Client: How does a nanobody grip a surface where exposed aromatic and methionine side chains sit among acids and lysines? The target is the putative adenylyltransferase/sulfurtransferase MoeZ from Pseudomonadota, possibly just one domain of it.

Target: MKTFDDMIAECLEQGVQELMPWDLSEWLEEATRKSPILLDIREPYEYQQFHLENSINVPRGILESACEYGYEETVPEMACSRERDIVLICRSGKRSVLAAYTLHQMGFHNTISLKTGVKGWNDFDQPMINNESAEVDLDEVDAILTEKPTPAQLGVKI

Starting nanobody: QVQLQESGGGLVQPGGSLRLSCAASGSLSSLNAWGWYRQTPGNQRELVATITSSGKARYADSLKGRFTISRENAENTVYLQMNSLKPEDTAIYYCKYYQVRDYDSLESYWGQGTQVTVSS

The predicted pose of the binder on its target:
Amino acid sequence: MKTFDDMIAECLEQGVQELMPWDLSEWLEEATRKSPILLDIREPYEYQQFHLENSINVPRGILESACEYGYEETVPEMACSRERDIVLICRSGKRSVLAAYTLHQMGFHNTISLKTGVKGWNDFDQPMINNESAEVDLDEVDAILTEKPTPAQLGVKI
Amino acid sequence: QVQLQESGGGLVQPGGSLRLSCAASGSLSSLNAWGWYRQTPGNQRELVATITSSGKARYADSLKGRFTISRENAENTVYLQMNSLKPEDTAIYYCKYYQVRDYDSLESYWGQGTQVTVSS
């Protein structure tokens, strides 16, 4: 049986690239380096609360068809971008590894996963915006992103 | 699990220099970054400089050219060299240490702060 972490490890072994929040921050500030496409694969309600400025939201569940021409969910900016650097972003950097592998198989040669996701971006004191383009408060983001699993979700017998 | 020890603050005349240091101890990771921040009474902490594990340094625009951040990995220590100090540089200076120890978890720690006073 493969666990979620086993699947991530296999993708990394197959060459999926990652970058740290401080590496992405540096890249976005380099005037001479072309900015990557920031592809946020979280659900729309998560994206609406806060996201990196200039990011595109394509939920994981439609990613493959959204990145090809010919579907109602096609995102033309993605479908034409197989040669671009693409940074994939999720909550904590796990799902984005699998998504980066998927897009690489589809001919997106320069996919990169943001390690620690929006959680690490916020913990590194980097800014995000809401759907009205207003900067969000880092402490409010931290509160929303703090996981509170129930004992049942942890698999604890009572 | 990580403790930070700041030093090097004090009183200095305008135009003078100080070197701040911050040493980390405890359960440390090689995937890390450092920041220096400063705070005056009644204001939010503001970023002064950052330095990443690759040694890349960045500075707040208003401080460019006067301050230099550097790191000594063997001693798990970050430095802030402050030159041409002005009365408006008077503040409490804080180091901040960021690390990733688990795959999807970023931790951060603040130092206790050190007072820098530039006499007017």

Consultant: It has to cover the greasy groups while giving nearby charges suitable partners. At the start, binder A33, T52 and L106 meet target W22, and Y98 meets target F124. Binder K56, R58 and K96 pair with target acids, while Y103 and D104 reach target K94. Numbering runs sequentially along each chain, without an antibody scheme. All structures and outcomes here are computed, not measured.

Client: Taking the best design so far as the parent each time, what does Y98→H/D104→A do?

Consultant: It is predicted to bind worse. In CDR3, histidine keeps the contact with target F124 but loses the hydrogen bond to target D125, and alanine gives up the salt bridge to target K94. Their separate costs are unknown.

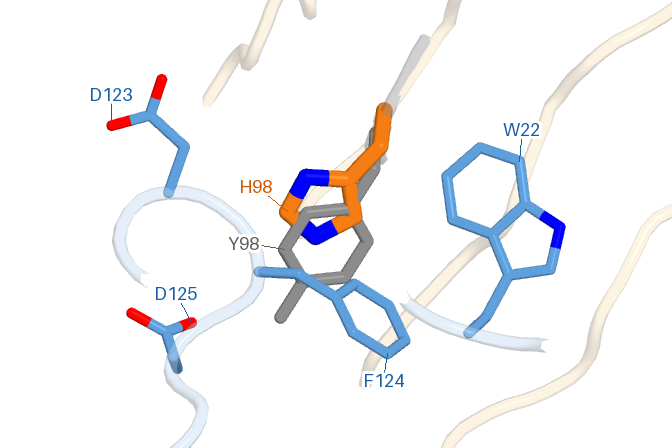
Y98→H near target F124 and D125, with the old side chain gray, the new one orange and target residues blue. The close-ups each come from a single predicted structure, whose polar contacts are dashed; the text goes by what most predictions agree on, which may be fewer bonds.

Client: And T52→L/Y98→L/L106→A?

Consultant: This mutant is also predicted to bind worse. Both new leucines reach target W22 and F124, but A106 leaves the patch formed by target P21, W22, G120 and D123. That lost coverage may outweigh the gains.

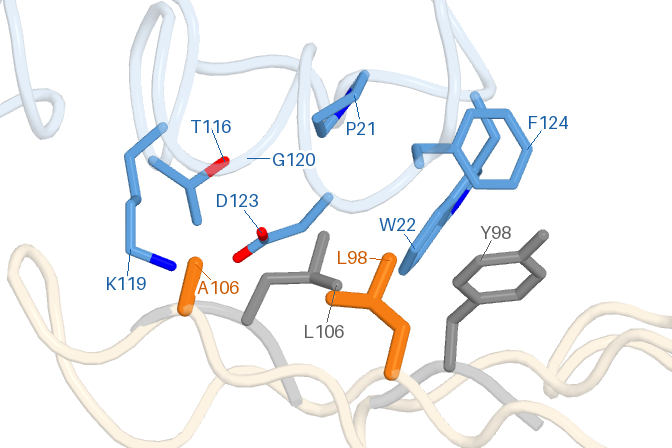
L106→A and Y98→L among target P21, W22, G120 and F124.

Client: What about Y98→F alone?

Consultant: Predicted binding is about the same. Phenylalanine loses the hydrogen bond to target D125 but stays against F124 and adds W22, so the hydroxyl appears dispensable. The parent stays.

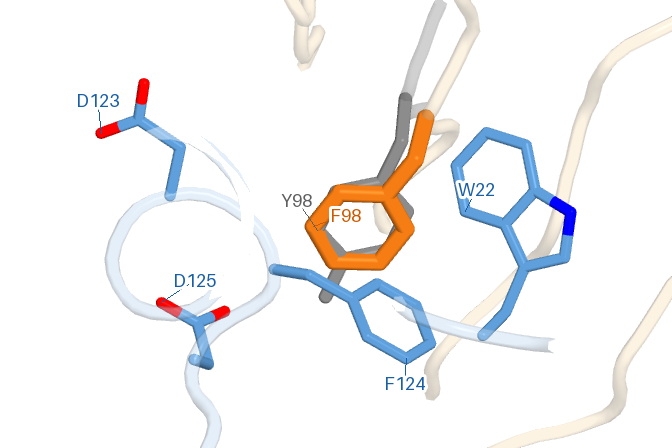
Y98→F beside target W22, F124 and D125.

Client: How does N32→V/K56→N/Y103→K fare?

Consultant: It is predicted to bind worse, and the pose shifts. V32 in CDR1 gains target W22 and F124, but N56 in CDR2 loses the salt bridges to target E26 and E30. Binder Y103 lies against target I8, K94 and K115 and hydrogen-bonds to E18; lysine finds no lasting contact, perhaps partly repelled by those lysines.

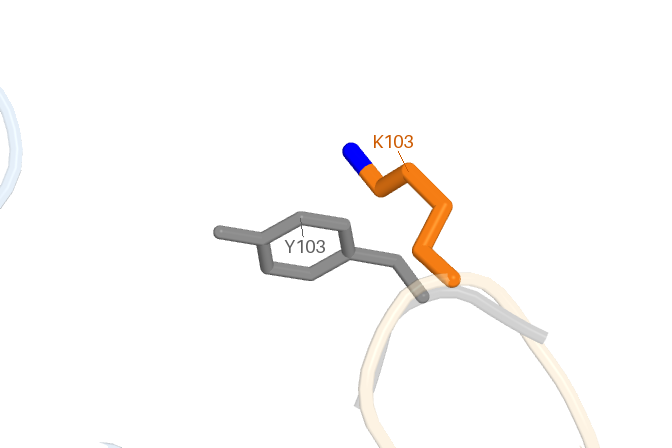
Y103→K, with the old binder laid onto the new pose and no target residue close enough to draw.

Client: And A33→F/Y98→F/S108→N?

Consultant: Binding is predicted to be essentially unchanged. F33 extends from target W22 to D123 and F124, and N108 hydrogen-bonds to D123. Binder D104 meanwhile loses packing against target S92 and K94, so gains and losses may cancel.

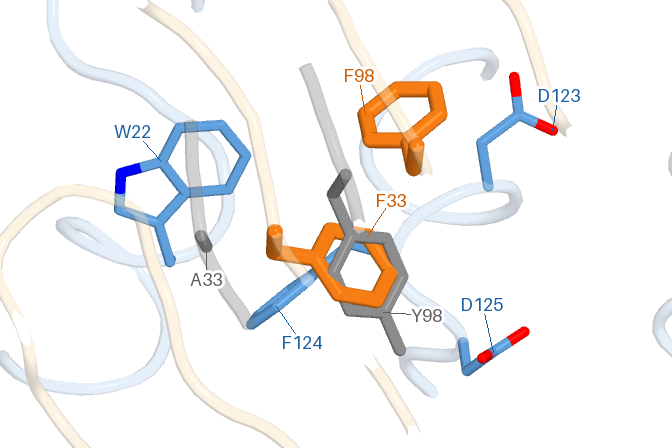
Y98→F and A33→F near target W22, D123 and F124.

Client: What happens with N32→D/A33→D/S108→W?

Consultant: The mutant is predicted to bind far worse, with no reliable placement to read contacts from. Putting acids beside target W22 could be costly, as could a bulky ring near target D123.

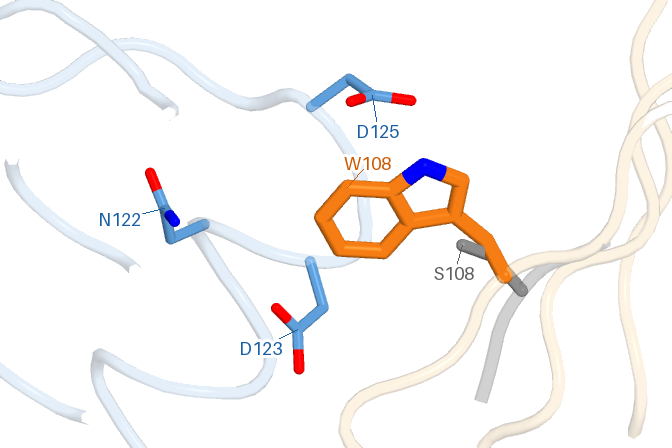
S108→W, laid onto the parent's pose, near target N122, D123 and D125.

Client: And Y98→R/D104→E?

Consultant: Again it is predicted to bind far worse, and the pose is uncertain. Arginine brings charge to the ring contact with target F124, while glutamate lengthens the partner of target K94. I suspect the arginine, but neither is isolated.

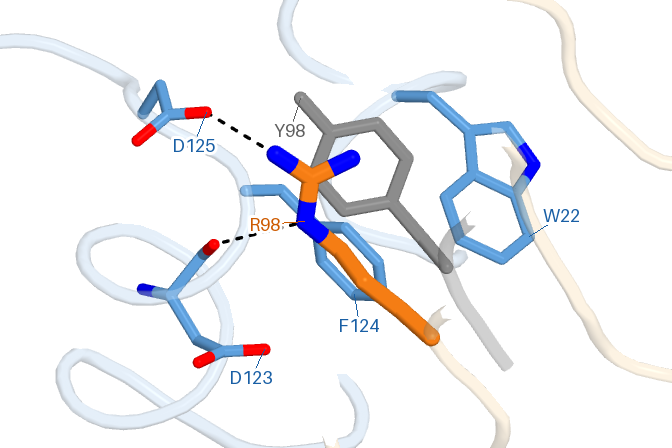
Y98→R near target W22, F124 and D125.

Client: What does L106→Y do?

Consultant: On its own, it is predicted to bind far worse. Leucine nestles against target P21, W22 and G120, whereas tyrosine leaves them for T116 and K119, keeping D123. The large, flat ring probably cannot fit where the aliphatic chain does.

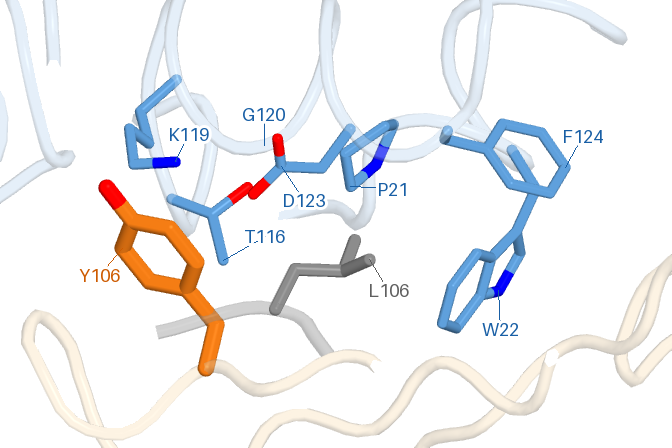
L106→Y among target P21, W22, T116, K119 and G120.

Client: And D104→Y?

Consultant: The prediction is about level with the parent. Tyrosine trades the salt bridge to target K94 for packing against I8, G93 and K94, while binder Y103 loses target I8 and its hydrogen bond to E18. That salt bridge seems replaceable.

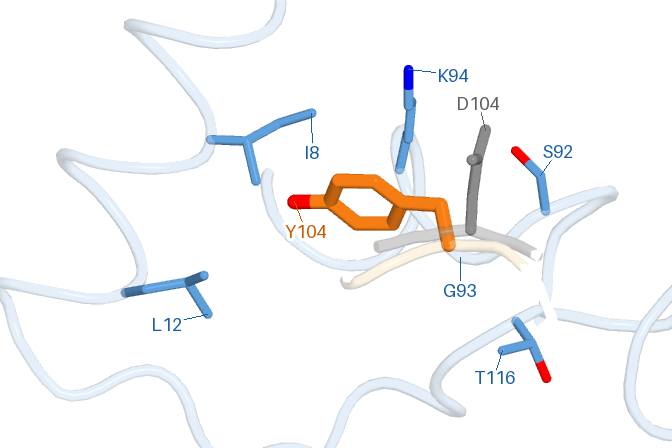
D104→Y beside target I8, G93 and K94.

Client: How about A33→R/Y103→F?

Consultant: This pair is predicted to bind far worse, and no trustworthy pose emerges. Arginine puts a long, charged chain against target W22, and phenylalanine lacks the hydroxyl that can bond to target E18. Either could be responsible.

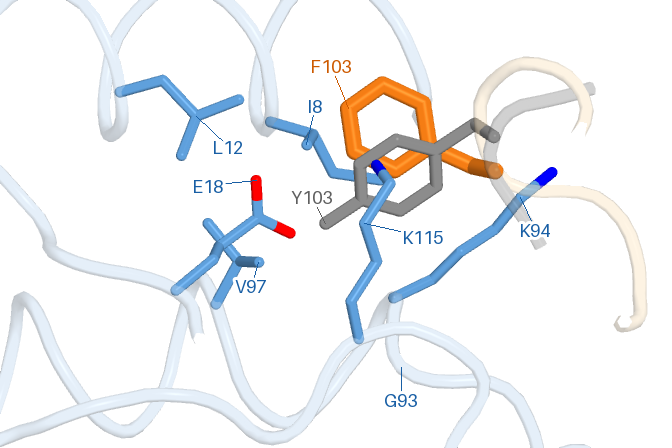
Y103→F near target I8, E18, K94 and K115.

Client: And T52→S/Y98→F?

Consultant: It is predicted to bind better and becomes the parent. S52 in CDR2 keeps target W22 and adds a hydrogen bond to E26, although binder K56 loses its salt bridge to that acid. F98 stays against target F124. Since Y98→F alone is neutral, the serine probably supplies the gain, by itself or together with F98.

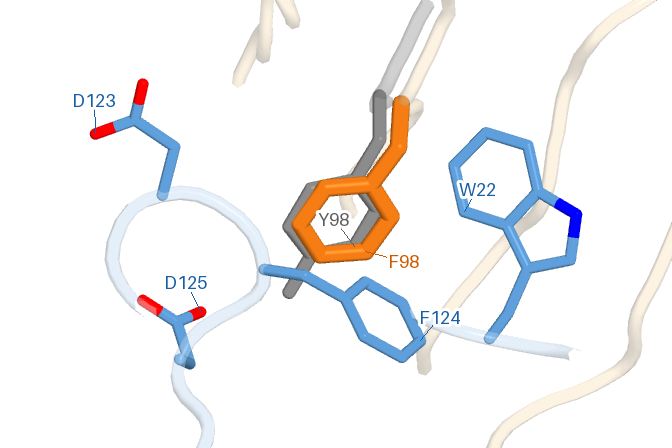
Y98→F with target W22, D123, F124 and D125.

Client: From that parent, what about K56→N/K96→Y/F98→L?

Consultant: It is predicted to bind far worse. Binder positions 56 and 96 exchange salt bridges to target E30 and D125 for hydrogen bonds to E26 and the backbone of D123. L98 still touches target F124. Neutral groups may be poor replacements for lysines facing such acidic ground.

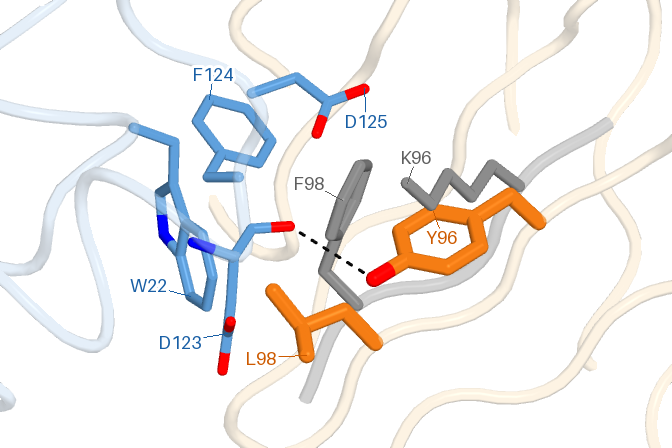
F98→L and K96→Y near target D123, F124 and D125.

Client: And L31→N/Y103→W?

Consultant: The mutant is predicted to bind worse. N31 in CDR1 settles against target M20. Tryptophan reaches target I8, L12 and K94, but loses K115 and the hydrogen bonds to E18 and the G93 backbone. A larger ring may not make up for tyrosine's polar contacts.

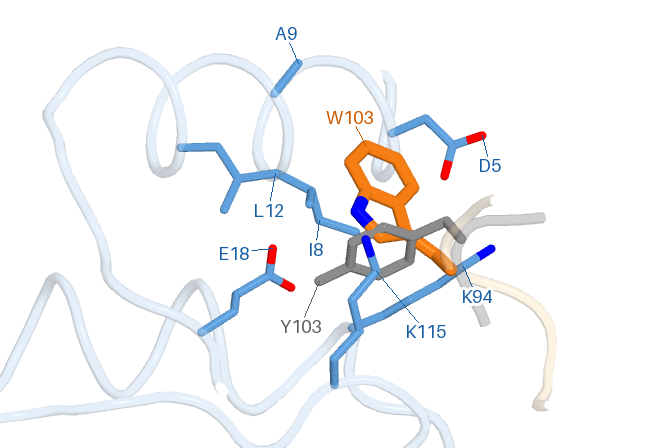
Y103→W among target I8, L12, E18, K94 and K115.

Client: What does L106→I do?

Consultant: It is predicted to bind better, and is carried forward. Isoleucine retains target P21, W22, G120 and D123 and adds M20 and T116, while binder T50 gains target F124. The size is unchanged, so branching nearer the backbone probably fits this patch more closely.

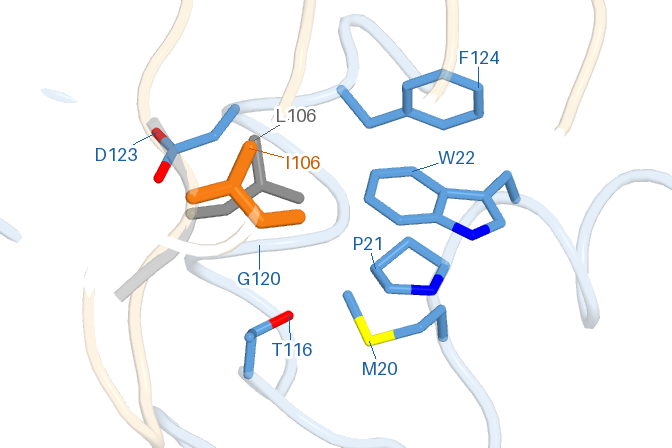
L106→I among target M20, P21, W22, T116 and G120.

Client: And S53→V/R58→K/V100→E?

Consultant: This mutant is predicted to bind better, so all three substitutions join the parent. E100 in CDR3 swaps contact with target M20 for a salt bridge to K115. In CDR2, K58 keeps hydrogen bonds to target S25 and Q126 but loses the salt bridge to E29, and V53 makes no lasting contact. The new charge pair is a plausible cause, though it is not isolated.

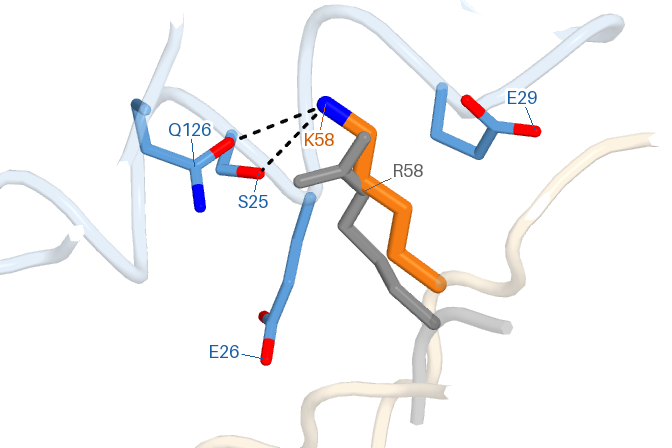
R58→K beside target S25, E29 and Q126.

Client: What about K96→N/Y103→D?

Consultant: It is predicted to bind far worse. N96 loses the salt bridge to target D125. Aspartate abandons the tyrosine's contacts with target I8, L12, E18, K94 and K115, probably being too short and ill-matched to E18.

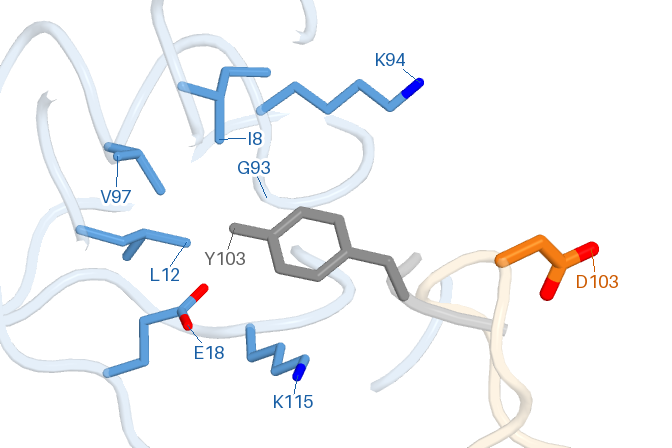
Y103→D near target I8, L12, E18 and K94.

Client: And K56→P/Y103→S/I106→S?

Consultant: It is predicted to bind far worse, in a shifted pose. P56 loses target E30, and S103 has no stable partner. S106 forms hydrogen bonds with target K119, G120 and D123 but uncovers M20, P21 and W22. Those bonds apparently cannot repay the combined losses.

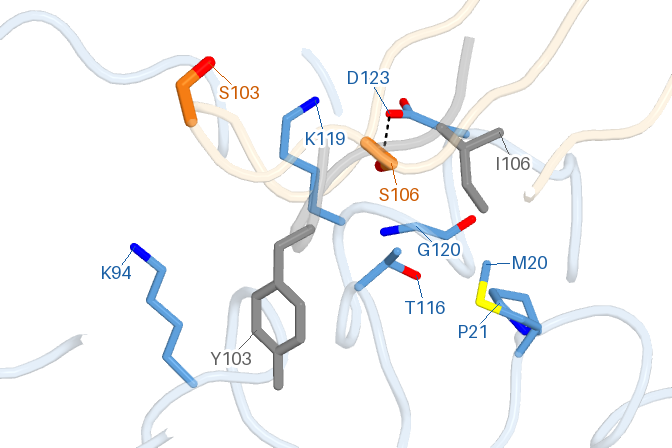
I106→S and Y103→S near target M20, P21, K94, K119 and G120.

Client: Which design comes out best overall?

Consultant: The one carrying T52→S/S53→V/R58→K/Y98→F/V100→E/L106→I. It is predicted to bind far better than the start, with a confidently modelled interface.

Final nanobody: QVQLQESGGGLVQPGGSLRLSCAASGSLSSLNAWGWYRQTPGNQRELVATISVSGKAKYADSLKGRFTISRENAENTVYLQMNSLKPEDTAIYYCKYFQERDYDSIESYWGQGTQVTVSS

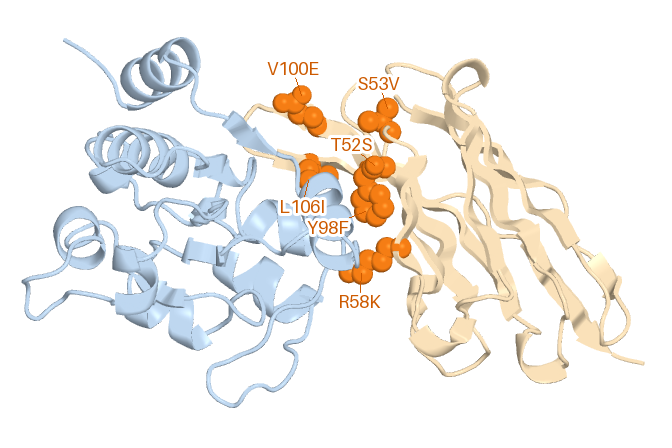
The final complex, with the target pale blue, the binder pale orange and side chains that differ from the start as orange spheres.

Client: So what does this target want from a binder?

Consultant: The predictions favor nonpolar cover for target M20, P21, W22 and F124, from isoleucine at binder position 106 and phenylalanine or tyrosine at 98. They favor tyrosine at 103, lying against target I8 and K94 and bonding to E18. Around that core, they favor binder S52 by target E26, K56 by E30, K96 by D125 and E100 by K115. Position 104 accepts aspartate or tyrosine, and 33 appears to tolerate phenylalanine.

They argue most directly against tyrosine at 106. Shrinking 106, replacing Y103, removing K56 or K96, and putting charge at 33 or 98 also look unfavorable, though that evidence comes from combined substitutions.